Client: What is the target, and where does the binder sit?

Consultant: It is a PPC domain-containing protein from Halobacteriovorax, possibly a single domain of it. The binder, a nanobody, is modelled against a helix and neighbouring strands and loops, where aromatic side chains lie among charged ones.

Client: Here is the target sequence: MKYVKEGNLVFVVIDKGEDLFSSLYKVQSELGFLGAQVSGIGALKDIEIGFFHCDEKNYDRTTIESEKELLALNGNFTFNEGKPFYHLHTVLGNEDYTTSGGHLFSATVAVTCEVYLQVHNIRIERKPNTEIGLNLCELC

And the starting nanobody: QLQLVESGGGLVQAGGSMRLSCAASGSISKSYMGWHRQAPGKQRELVAAIYLDYTYYDDSVKGRFTISRDNTKNTVYLQMNSLKVEDTAVYYCARSTPSPLALDYWGQGTQVTVSS

Structure prediction before any mutation:
């Protein structure tokens, strides 16, 4: 994995076989930013995605072992109860040109992954909301 | 429910070494595992973390502390060398998930006291 930075814009290239999340955490740790917008494209494998069920206050999760086109990687970096946290959602392209997607839990880069981070130093914390069952962003 | 149990804390002289262990009741192989500490009158801070091949260390402990794990024993370790009085704190093991669920399970904590 390599990246370049100009101002508040970071461009990250993640190589085949590298873990998506560990690569992004490394970029944040090295640059020390407190927040970011995330957008990207590429190809992923060994993908875990999920769907949040409001009535159960939990995710249904599924694993996709095969390679998929990463048509959209979108999300942000915040702090979840004081911990660094990438909240990422995906749209995946299938071989038949249909799509699947959801909340992204993990993925390995299958070919390459190209990610823009728009970074900032606004610290946003996620706090428990027991009525919804998620840690939600708290803005001051 | 994942349960975390810390062990290995105690009293140690400055310059000494200590190893903390965190036994998990389930698999940690794809978990973001961290060691946090809380000194008296301070906020809890992330000290070290491990996720697959990624490791993180706070600058105050870099080169002195080593985080590792044994996936066959579902255990995370913190090897602490060259201990300083400033390392005195309660050390907590935690698991984070890559989701916004209200979710991080914390161990009970283990006291580390470094005497001069």

How should I read the results?

Consultant: All structures and outcomes here are computed predictions, untested by experiment. Numbering runs sequentially along each chain, without an antibody scheme. Every edit is to the nanobody, and each variant is built on and compared with the running best.

Client: What does Ser99→Gly do in CDR3?

Consultant: It is predicted to be harmless, with no gain, and is not kept. Serine rests against target Phe105, whereas glycine only grazes that area. Binder Pro98 also loses its backbone hydrogen bond to target His103, at no apparent cost.

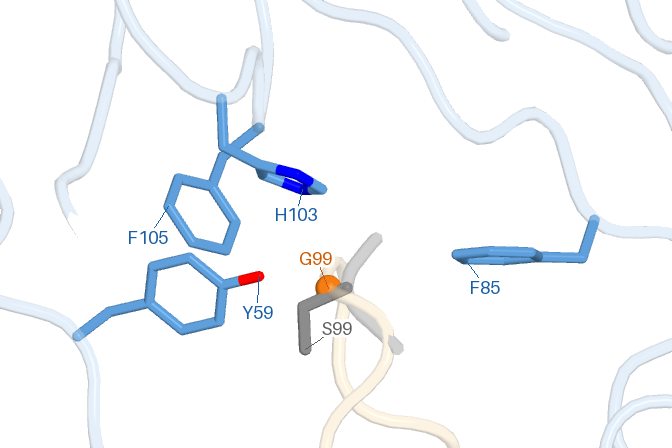
Ser99→Gly near target Phe85, His103 and Phe105, with the old side chain gray, the new orange and target residues blue. The close-ups each come from a single predicted structure, whose polar contacts are dashed; the text goes by what most predictions agree on, which may be fewer bonds.

Client: And Leu101→Asp, in the same loop?

Consultant: It ranks about the same and is set aside. Leucine touches target Tyr59 and Leu134; aspartate keeps only Tyr59. Elsewhere, binder Asp53 gains a salt bridge to target Lys26, while binder Asp104 nears the like-charged target Glu81.

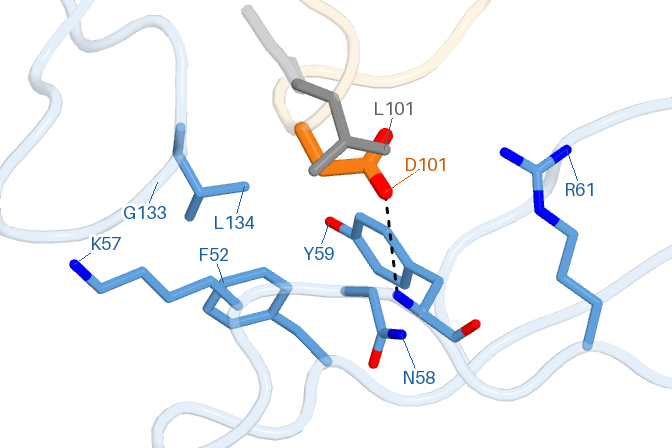
Leu101→Asp near target Tyr59, Arg61 and Leu134.

Client: What about Tyr56→Ser in CDR2 with Pro98→Ile in CDR3?

Consultant: The pair ranks worse. Tyr56 has no stable contact, but Pro98 meets target Phe105 and bonds to His103. Losing proline's rigidity may matter, though the variant cannot be placed reliably and neither edit is isolated.

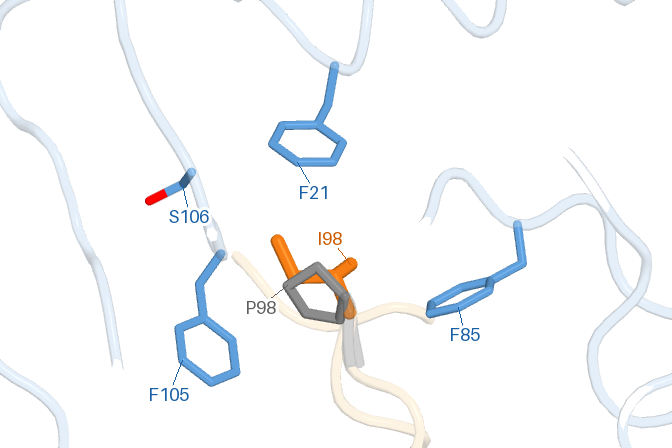
Pro98→Ile near target Phe21, Phe85 and Phe105.

Client: Tyr54→His in CDR2 with Thr97→Arg in CDR3?

Consultant: Predicted affinity falls. Tyr54 lies on the target helix at Ser22, Tyr25 and Lys26, while Thr97 brushes target Phe85. Histidine is smaller and arginine adds bulk and charge, but their contacts are too uncertain to assign blame.

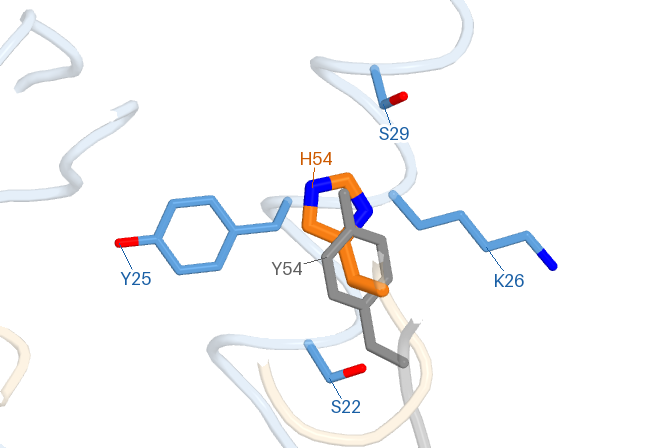
Tyr54→His near target Ser22, Tyr25 and Lys26.

Client: Ser99→Tyr with Pro100→Phe?

Consultant: This comes out behind in the prediction. Pro100 nestles among target Tyr59, Phe85, His103 and Leu134, with a backbone bond to Asn135. The variant has no dependable pose; two large rings may crowd the loop tip.

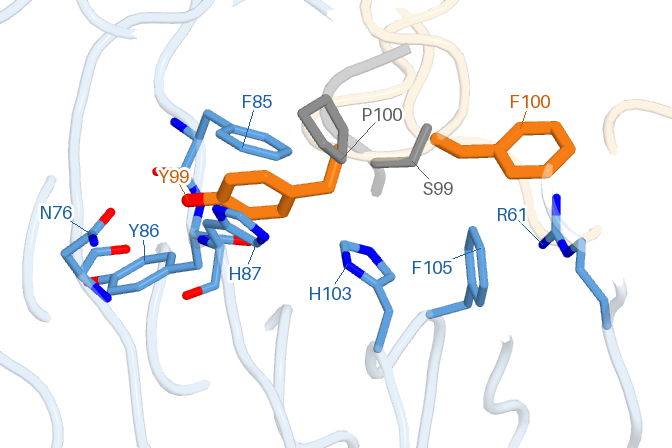
Ser99→Tyr and Pro100→Phe laid onto the earlier pose, near target Phe85, His103 and Phe105.

Client: How does Tyr54→Lys fare?

Consultant: It is predicted to be harmful. A flexible positive chain replaces the ring lying against the target helix, near Lys26. Lost packing or repulsion could explain it, although the new placement is unclear.

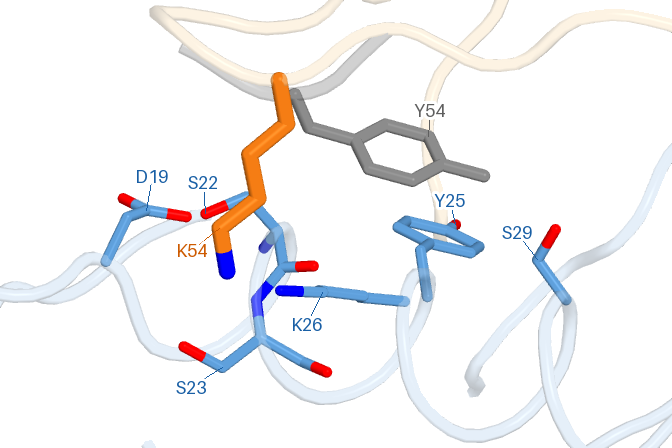
Tyr54→Lys laid onto the earlier pose, near target Ser22, Tyr25 and Lys26.

Client: Ser99→Gly with Pro100→Ser?

Consultant: Predicted affinity rises sharply, and this becomes the running best. The pose shifts: the Gly99 backbone takes over from Pro98 in bonding to target His103, and Ser100 lies against target Phe105, away from proline's old niche. Binder Tyr32 gains a hydrogen bond to the target Pro84 backbone, and framework Arg44 and Leu46 reach target Glu81 and Gly82, respectively.

A more flexible tip probably lets the loop reseat. Glycine alone makes no difference, so the gain needs Ser100, either by itself or in partnership.

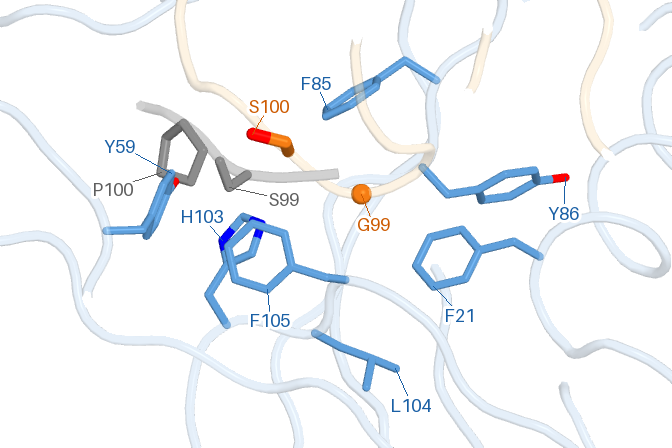
Ser99→Gly and Pro100→Ser near target His103 and Phe105, with the old binder laid onto the new pose.

Client: What about Ser96→Tyr, early in CDR3?

Consultant: It ranks far worse. Serine's hydrogen bond to target Lys83 gives way to ring packing, and binder Arg44 loses its salt bridge. New hydrogen bonds elsewhere do not compensate, suggesting this spot suits a small polar group.

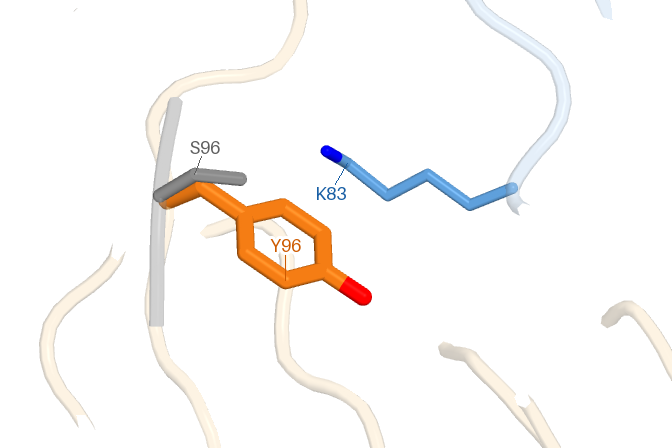
Ser96→Tyr beside target Lys83.

Client: And Leu101→Asp on this background?

Consultant: It comes out ahead in the prediction and is carried forward. In the shifted pose, leucine contacts target Phe85, His87, His103, Arg126 and Leu134. Aspartate keeps Phe85 and the backbone bond to target Asn135, and hydrogen-bonds to target Tyr59.

Binder Thr97 also bonds to target Arg61, and Gly99 to the target Phe105 backbone. These bonds seem to outweigh lost salt bridges from binder Arg44 and Asp104. The same edit is neutral in the starting design, so its value appears to depend on how the loop sits.

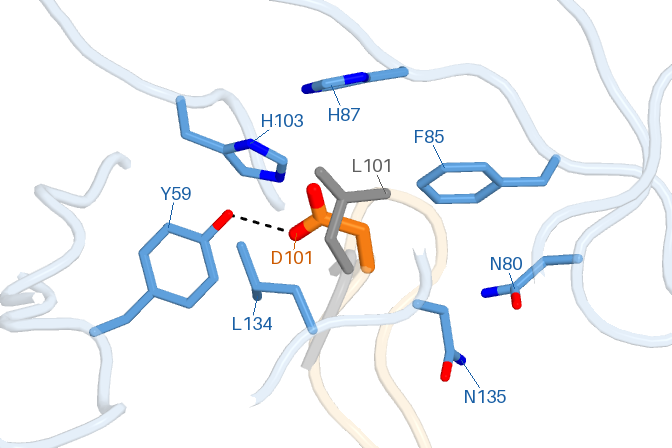
Leu101→Asp near target Tyr59, Phe85 and Asn135.

Client: Tyr32→His, in CDR1?

Consultant: Predicted affinity falls steeply. Tyrosine spans target Tyr25 and Lys83 and bonds to the Pro84 backbone. Histidine retains only Lys83, probably because it is too short to bridge them, and other packing by the binder is lost too.

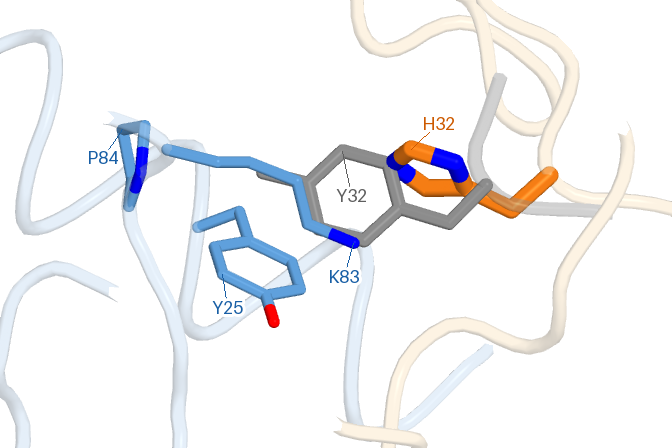
Tyr32→His near target Tyr25, Lys83 and Pro84.

Client: Tyr54→Phe with Ser100→Tyr?

Consultant: Together they rank worse. Phe54 keeps target Tyr25 but trades Lys26 for Pro84, while Tyr100 meets target Phe105 as serine does. Binder Ser96 loses its bond to target Lys83, which may contribute, but neither edit can be singled out.

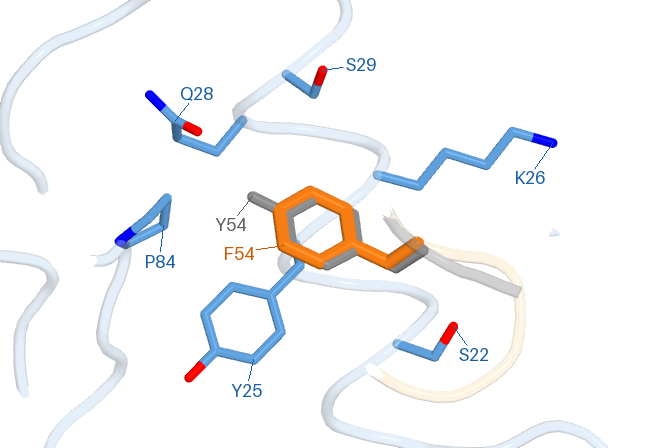
Tyr54→Phe near target Tyr25, Lys26 and Pro84.

Client: Thr97→Asp with Asp101→Leu?

Consultant: This variant comes out far behind in the prediction. Asp97 turns a hydrogen bond with target Arg61 into a salt bridge, but Leu101 gives up the bond to target Tyr59, and Gly99 its bond to target Phe105. Undoing Asp101 plausibly explains some of the drop; the share of Asp97 is unknown.

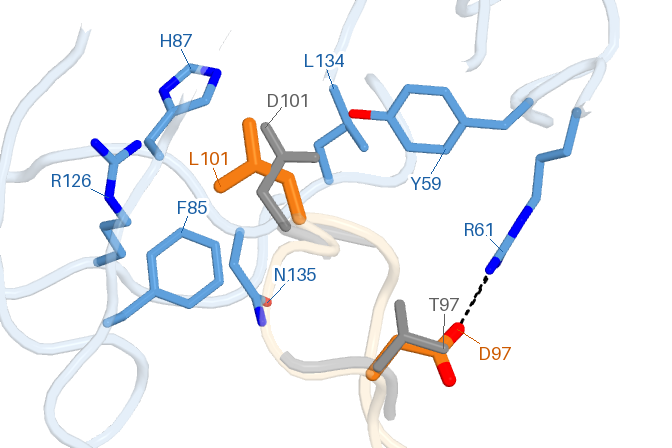
Thr97→Asp and Asp101→Leu near target Tyr59, Arg61 and Phe85.

Client: Asp104→Tyr, late in CDR3?

Consultant: Predicted affinity holds steady, so Asp104 stays. Tyrosine replaces a like-charge encounter with target Glu81 by packing, and bonds to target Lys83, while binder Ala102 leaves target Tyr59. The contacts do not clearly explain the lack of gain.

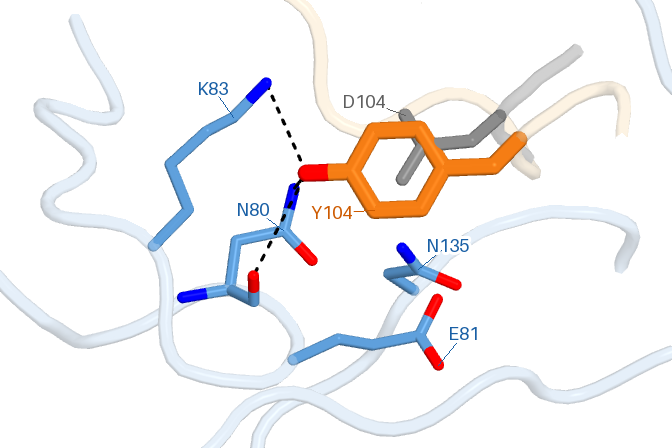
Asp104→Tyr near target Glu81 and Lys83.

Client: Pro98→Phe with Leu103→Pro?

Consultant: The pair is predicted to be very harmful. Phe98 keeps proline's contacts and adds packing on target Tyr25, but Pro103 abandons target Pro128, Gly133 and Leu134. The pose shifts, and binder Tyr51 loses its bond to target Asp19. Removing one proline and adding another may reshape the loop.

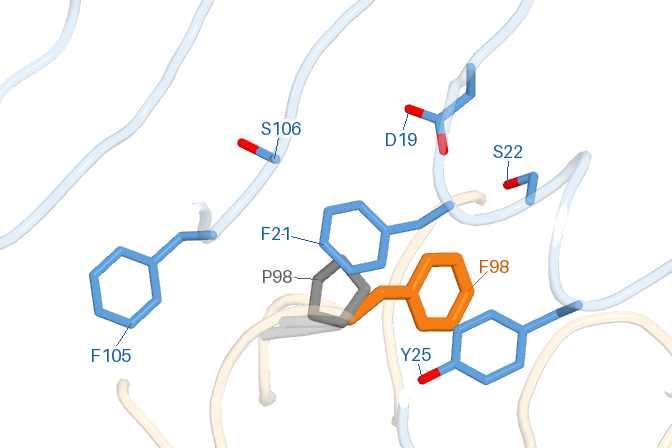
Pro98→Phe near target Phe21, Tyr25 and Phe105.

Client: What does Leu103→Phe do?

Consultant: It ranks level with the running best and is not adopted. Phenylalanine also leaves leucine's patch, so that loss alone is unlikely to explain the proline variant. Binder Tyr32 loses its bond to target Pro84, perhaps offset by new bonds from binder Tyr56 and Asp101 to target Gly82 and Asn80.

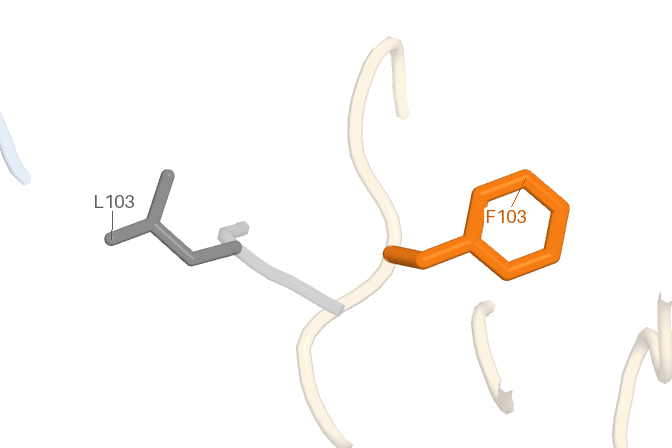
Leu103→Phe, with the old binder laid onto the new pose and no target residue near enough to draw.

Client: And Ser96→Gly?

Consultant: It ranks worse. Glycine loses the hydrogen bond to target Lys83 and makes no lasting contact. Since tyrosine also loses that bond, serine's short hydroxyl side chain seems to be what counts.

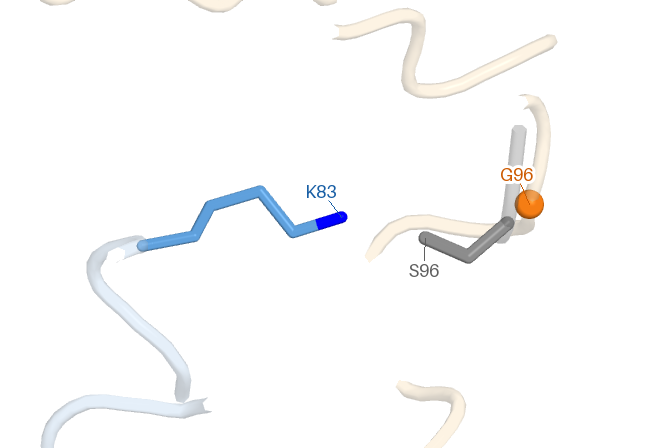
Ser96→Gly beside target Lys83.

Client: Which design is best overall?

Consultant: The one carrying Ser99→Gly, Pro100→Ser and Leu101→Asp, with predicted affinity far above the start and a confidently modelled interface.

Its sequence is: QLQLVESGGGLVQAGGSMRLSCAASGSISKSYMGWHRQAPGKQRELVAAIYLDYTYYDDSVKGRFTISRDNTKNTVYLQMNSLKVEDTAVYYCARSTPGSDALDYWGQGTQVTVSS

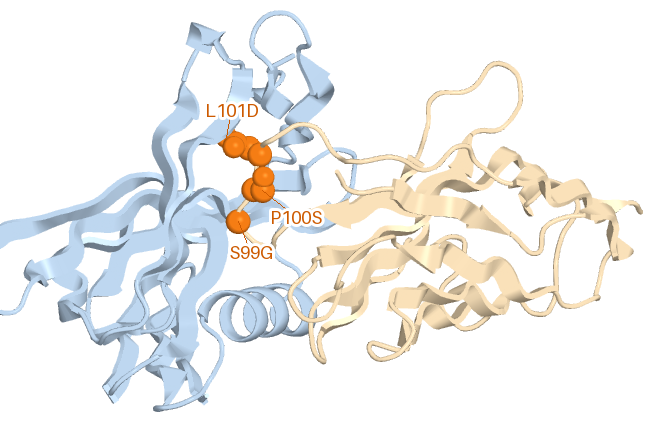
The final complex, with the target pale blue, the binder pale orange and side chains that differ from the start as orange spheres.

Client: What does this target want from a binder?

Consultant: The predictions favor a small, flexible CDR3 tip, with Gly99 bonding through its backbone to target His103 and Phe105, and Ser100 alongside. In that pose they prefer Asp101, for its bond to target Tyr59. They also favor Ser96 against target Lys83, Tyr32 reaching from target Tyr25 to Pro84, and Tyr54 on the helix.

Binder positions 103 and 104 tolerate the aromatic replacements tried, without gain. The predictions argue against histidine at 32, lysine at 54, and glycine or tyrosine at 96. Bulky residues at 98 to 100, charges at 97 and proline at 103 also look unfavorable, though that evidence comes only from paired edits.